Q: The target is phosphoribosylglycinamide formyltransferase from Alphaproteobacteria: MATKIAVIISGEGSNLQALINACADKEFPANIVLVISNNPEANGLKKADAAGIQREIIYEDRHSTRESFDEEMTDYMKSAGIDLICLAGFMRLFSPKFVNDWQDKIINIHPSLLPAFKGLNVHSRVLKMGTMFSGCTVHFVRPDVDDGPILIQSVVPVLPNDSKETLGARVLAQEHIIYPMAVRWIAENRVKVVSCHTEIQGSIKQPHSVINPYENS

The starting nanobody, numbered sequentially along its chain, is: QVQLVESGGGLVQAGGSLRLSCAASESIDDSYSIGWFRQAPGPEREFVATILLAKNLKYYRNSVKGRFTISRDNAKNTVYLQMNNMKPEDTAVYYCAALEGYYFGEVSDYKYWGQGTQVTVSS

Structure prediction before any mutation:
């Protein structure tokens, strides 16, 4: 039986589209059955409509507390039978209760090699600091921002003359690859969360070291 | 030093317009959202509108949607609230506030606040 996914958005939802594309393959072990937005103007809602996926809007001004907002979200997800929550540009803090009630069932993707460059404006900060590698991280959500057991990371080089746009596009391409991979592993019951780490079952290979910049010999 | 400075408040007749400005110090960069809140006599500050600076992502309280517009002048690091078709119930002290990393939060999440500007709508 396929894993039922809710995708939570606040804006464009480019990673929502990547997950929609992955789920269109009938061999993919998960289906997106619900999209929730805390922003009625989120362009990602149009992507849900185009794919025929049920979508719900939760209005911030109808809730006086973070907990009340999160309860409405939980009600929609329980009604839809959600097994896994995927964040795709969701720009709102969860209550500790929500994170605990859905412990190890919420994943996020962040456009840096966590724990480096938490927060927003990652690509500009990477370029400013002069780091030679960047990338993206899929992780389980815990109460602290951009903190939680990591499932997978993808590394990209920072290239000479990169702008935030060119670096961002390179990272985003990897986000669209590793986010569906993480969802697949979870849906195949291959992921075990042990304290602050994950263990991935099955035939998993490790890369060799990468050097940037390097010299032809 | 973090500073937020509101301006543009005043008296307006019902149906009229005002534009509020929130000038932010340079330490308030694109990693922040700027929110407008208002406080009428009595209870707590209520949310009005917000903009996440990095993504131009906006959200409005339902009762002001279609009447109020939040916008940003990047060159001046200033956020505006254009308030049209104003009603007596819009009367309040209006505050701008800054939140890092999220486009919406509870009042207690906002670390930096302006001094407030009085808006009065007469019938």

A: All structures and binding effects here are computed, not measured.

Q: What does Tyr103Asp in the binder's CDR3 do?

A: It ranks far lower. Tyrosine rests against target Asn38, Asn39 and Met91, whereas the aspartate variant cannot be placed reliably. A short, charged side chain probably cannot stand in for the ring.

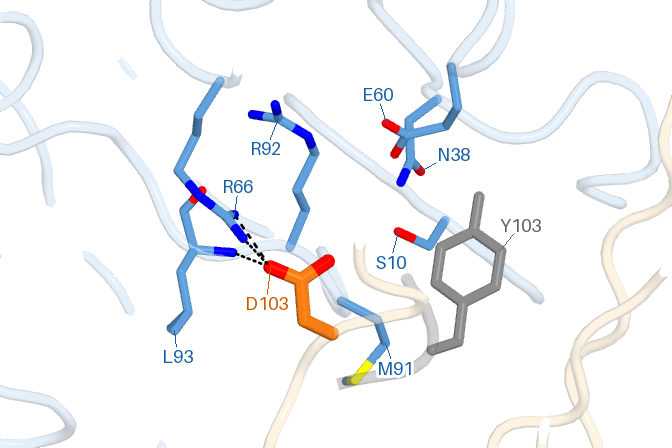
Tyr103Asp near target Asn38, Met91 and Arg92, with the old side chain gray, the new one orange and target residues blue. In every panel, a dashed line is a polar contact in that particular model; only those that persist from model to model count as bonds in the text.

Q: And Tyr103Phe?

A: Predicted binding is much stronger, and this becomes the template. The ring keeps its packing against target Asn39 and Met91, and the backbone hydrogen bond to Met91 survives. The Asn38 contacts go, including the hydroxyl's hydrogen bond, and binder Lys55 leaves Met91. Perhaps that bond does not repay the cost of stripping water from the hydroxyl.

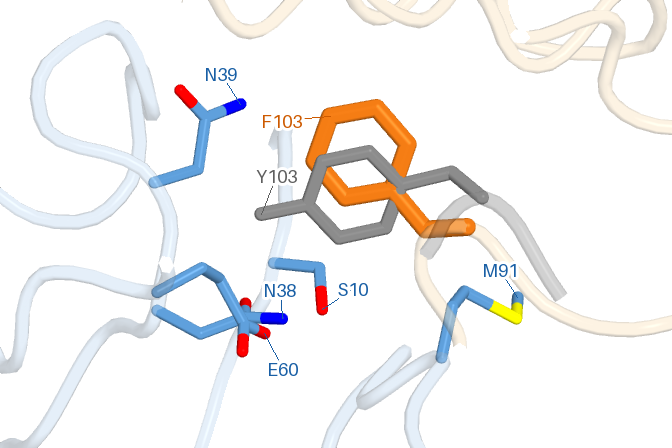
Tyr103Phe with target Asn38, Asn39 and Met91.

Q: What about Gly105Thr, also in CDR3?

A: It comes out far behind in the prediction. Glycine has no persistent target contact, yet threonine leaves the binding arrangement uncertain. The loop may need glycine's small size or backbone freedom.

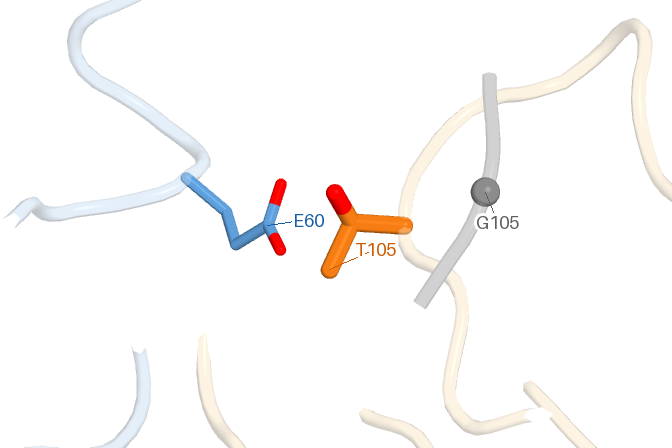
Gly105Thr beside target Glu60.

Q: How does Ala54Asp in CDR2 fare?

A: It ranks lower than the template. Alanine grazes target Asn121, and aspartate grazes Lys164 too. Binder Ser31 and Lys55 gain packing, so the contacts do not explain the drop.

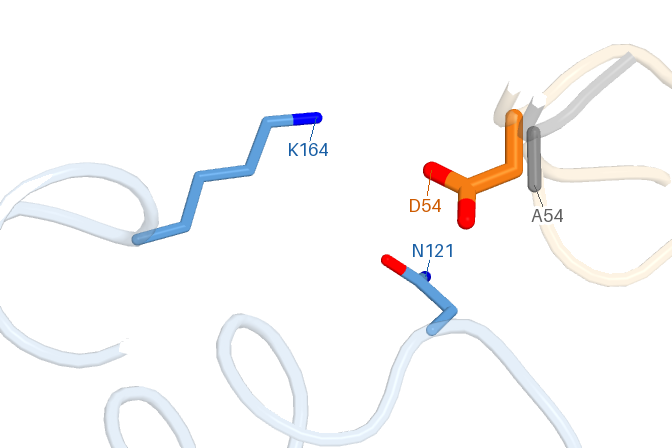
Ala54Asp near target Asn121 and Lys164.

Q: And Leu52Ile in the same loop?

A: It is predicted to bind far worse. Both isomers touch target Met91, and nearby CDR2 residues gain contacts. However, binder Tyr59 loses its hydrogen bond to target Asp61, and binder Tyr102 leaves target Arg92 and Leu93. Branching next to the backbone may shift how the loops sit.

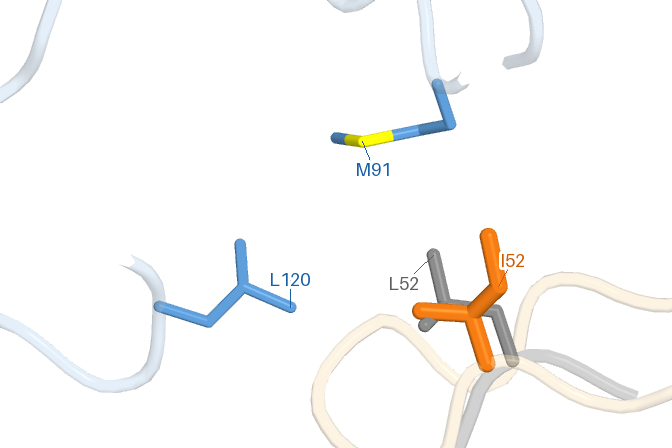
Leu52Ile with target Met91 and Leu120.

Q: What happens with Leu99Arg in CDR3?

A: The replacement is predicted to be very harmful. Leucine makes no lasting target contact, and arginine yields no dependable model of the complex. Leucine may support the loop in a way a long, charged residue cannot.

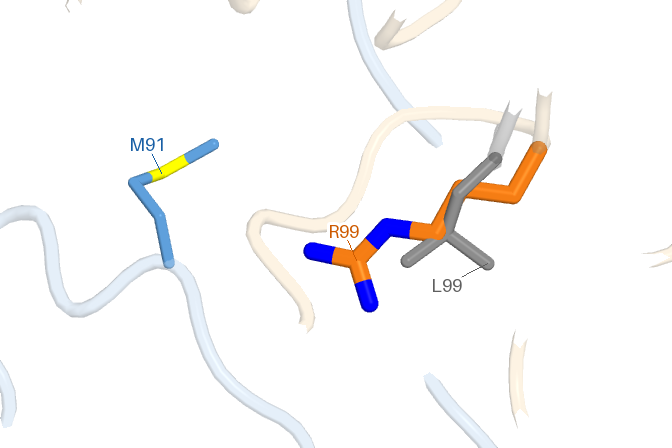
Leu99Arg with target Met91.

Q: What about Ser31Ala in CDR1?

A: Predicted binding is weaker. Serine brushes target Leu120 and Asn121, while alanine settles against Leu120. Losing the hydroxyl may matter, though the contacts do not show how.

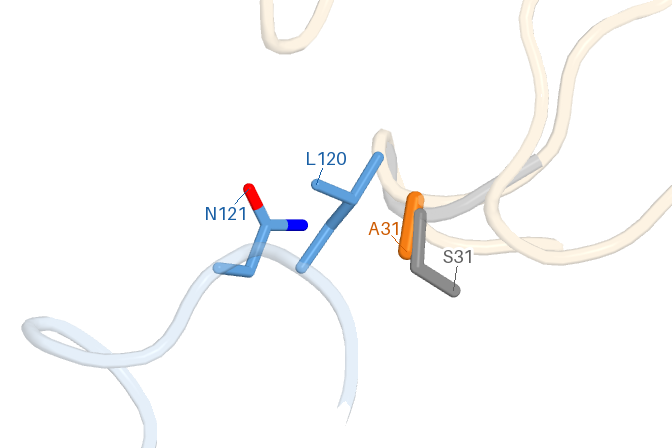
Ser31Ala near target Leu120 and Asn121.

Q: How does Tyr102Val in CDR3 compare?

A: It ranks lower. Tyrosine spans target Met91, Arg92, Leu93 and Val145. Valine keeps the others but misses Val145, suggesting that it covers this largely nonpolar patch less well.

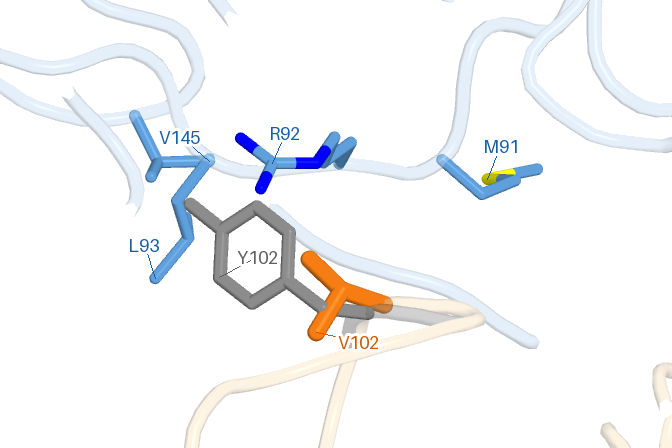
Tyr102Val with target Met91, Arg92, Leu93 and Val145.

Q: And Tyr102Met?

A: It also comes out behind in the prediction. Of that target patch, methionine retains only Leu93. A flexible chain seems a poor substitute for a broad ring.

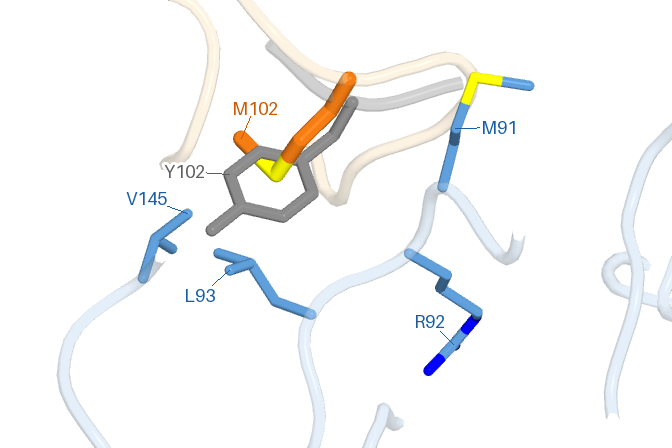
Tyr102Met with target Met91, Arg92, Leu93 and Val145.

Q: What does Leu52Phe do in CDR2?

A: It is predicted to bind worse. Phenylalanine still meets target Met91, but binder Tyr102 loses target Val145. The added bulk may nudge CDR3.

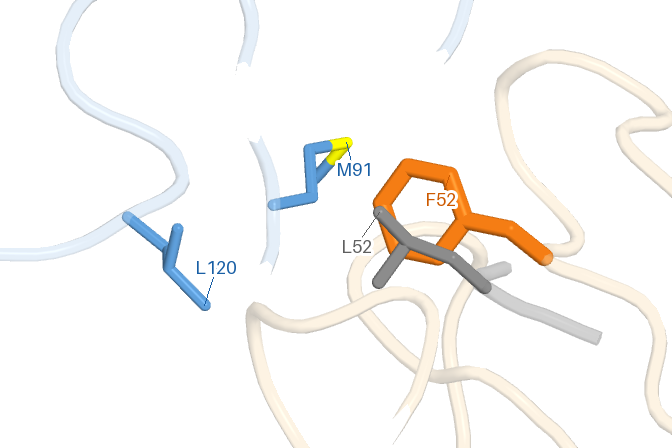
Leu52Phe near target Met91 and Leu120.

Q: And Ala54Ser?

A: It ranks lower. A glancing contact moves from target Asn121 to Leu120, and binder Lys55 gains packing against target Met91. Both polar replacements trail alanine, without a clear cause in the contacts.

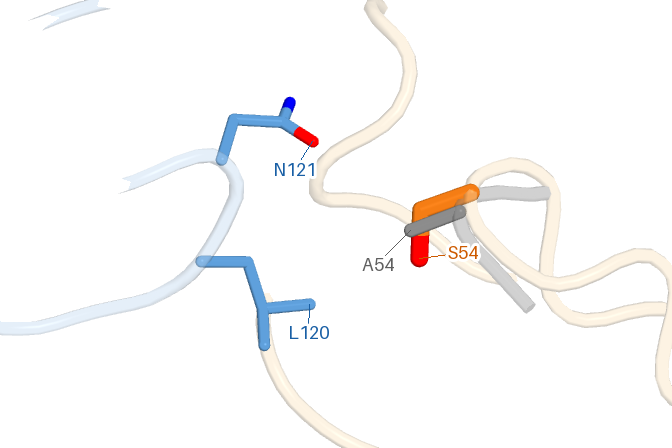
Ala54Ser with target Leu120 and Asn121.

Q: What about Leu52Val?

A: Predicted binding is much weaker. Valine loses target Met91 and only skims Leu120. Despite new contacts elsewhere, binder Tyr59 and Tyr102 suffer the same losses as with isoleucine, again implicating branching near the backbone.

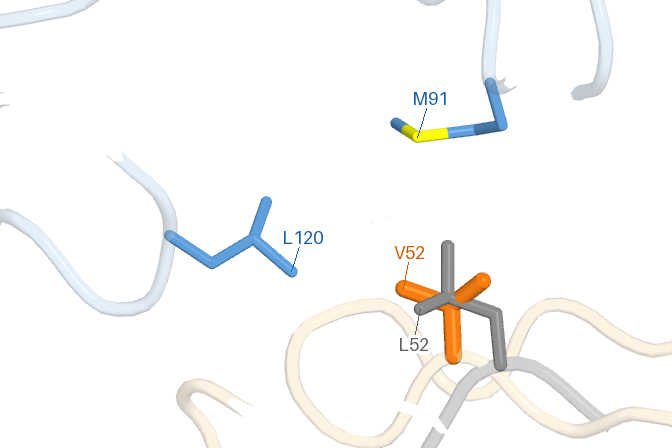
Leu52Val with target Met91 and Leu120.

Q: How does Phe104Thr in CDR3 fare?

A: It ranks higher and joins Phe103 in the template. Phenylalanine simply lies against target Glu60, while threonine hydrogen-bonds to Glu60 and Arg92. A hydroxyl can both donate and accept, which plausibly suits these opposite charges. Among other shifts, binder Asp30 gains a hydrogen bond to target Asn121, and binder Leu52 leaves target Met91.

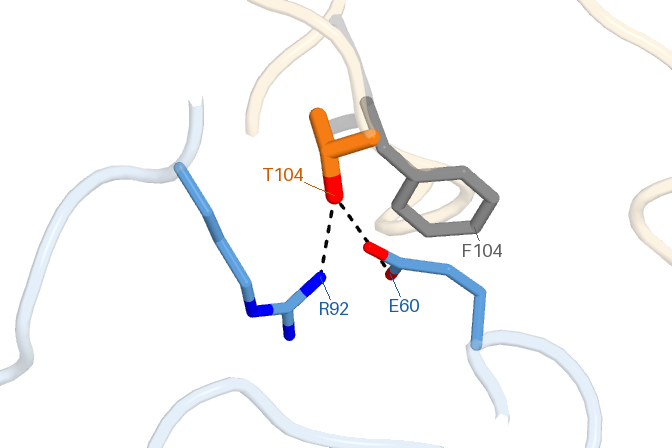
Phe104Thr with target Glu60 and Arg92.

Q: What does Gly105Thr do on this template?

A: Again it is predicted to be very harmful. Glycine's backbone now hydrogen-bonds to target Glu60, while the threonine variant has no trustworthy placement. The same result beside either neighbour suggests a constraint on space or loop shape.

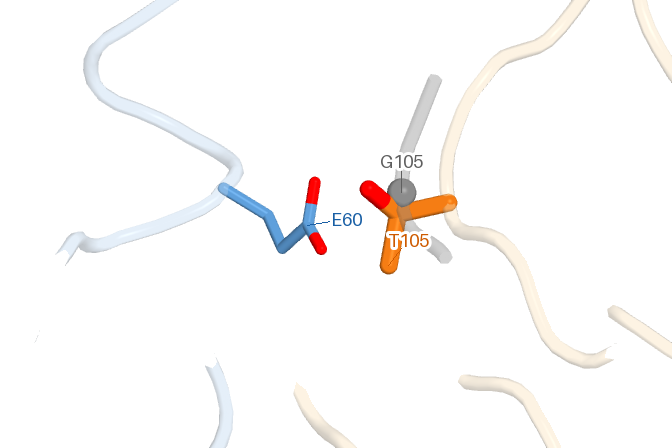
Gly105Thr near target Glu60.

Q: And Phe103Leu?

A: It ranks far lower. Leucine keeps the packing and backbone bond with target Met91, but loses Asn39 and the backbone bond to Asn38 present in this template. Binder Ser31, Leu57 and Tyr59 also lose contacts, though others form. The flat ring may help seat the wider interface.

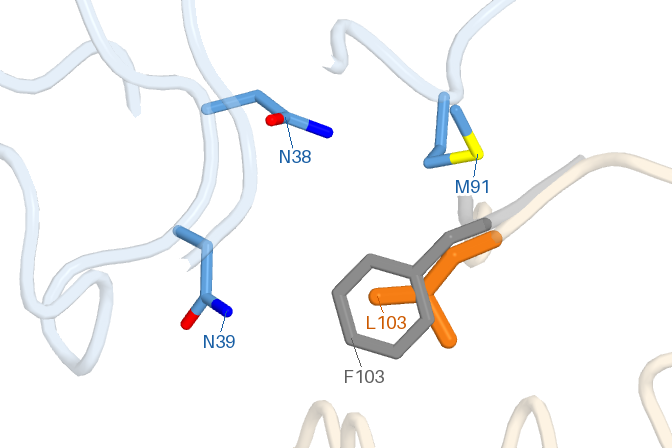
Phe103Leu with target Asn38, Asn39 and Met91.

Q: What about Tyr59Ile in the binder's CDR2?

A: It comes out ahead in the prediction and is kept. Isoleucine preserves packing against target Asn39, Pro40 and Glu60 while giving up hydrogen bonds to Asp61 and the Glu60 backbone. Nonpolar fit appears to matter more here than those bonds.

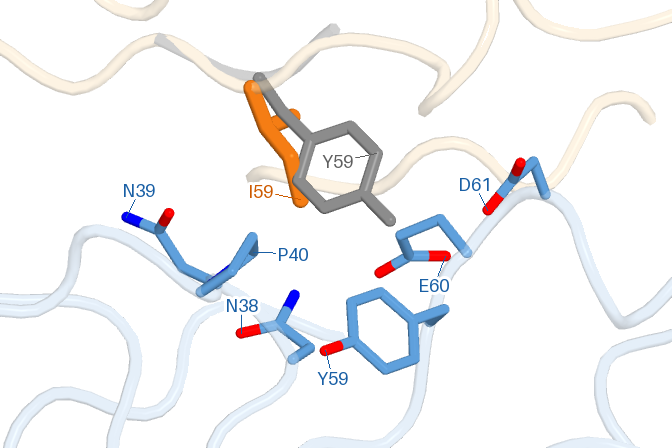
Binder Tyr59Ile with target Asn39, Pro40, Glu60 and Asp61.

Q: Which design ranks highest overall?

A: The one combining Tyr59Ile, Tyr103Phe and Phe104Thr, which is predicted to bind far better than the start: QVQLVESGGGLVQAGGSLRLSCAASESIDDSYSIGWFRQAPGPEREFVATILLAKNLKIYRNSVKGRFTISRDNAKNTVYLQMNNMKPEDTAVYYCAALEGYFTGEVSDYKYWGQGTQVTVSS

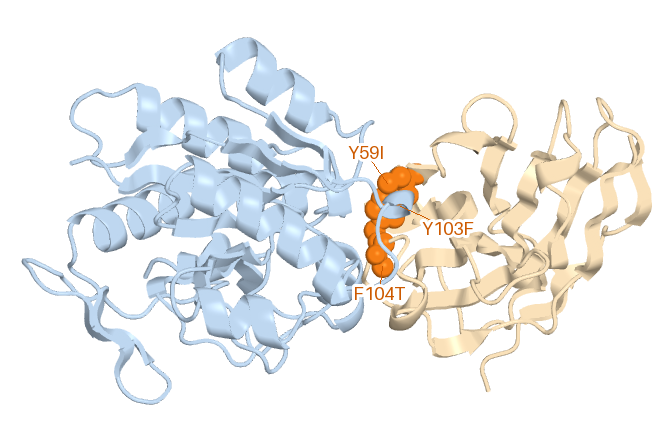
The final complex, with the target pale blue, the binder pale orange and the changed side chains as orange spheres.

Q: What does this target want from a binder?

A: The predictions favor aromatic rings in CDR3: Tyr102 over target Met91, Arg92 and Leu93, and Phe103 against target Asn39 and Met91. Beside them, they favor small, polar Thr104 bonding to target Glu60 and Arg92, followed by Gly105. In CDR2, they favor nonpolar Ile59 by target Pro40, and Leu52, which ends up against target Leu120. Modelled salt bridges join binder Lys65, Glu106 and Asp109 to target Glu41, Arg92 and Arg66 respectively, though no variant tests them.

In the binder, the predictions argue against losing the rings at 102 and 103, threonine at 105, arginine at 99, and isoleucine, valine or phenylalanine at 52. Ala54 and Ser31 also outrank their tested replacements, so even light contacts deserve care.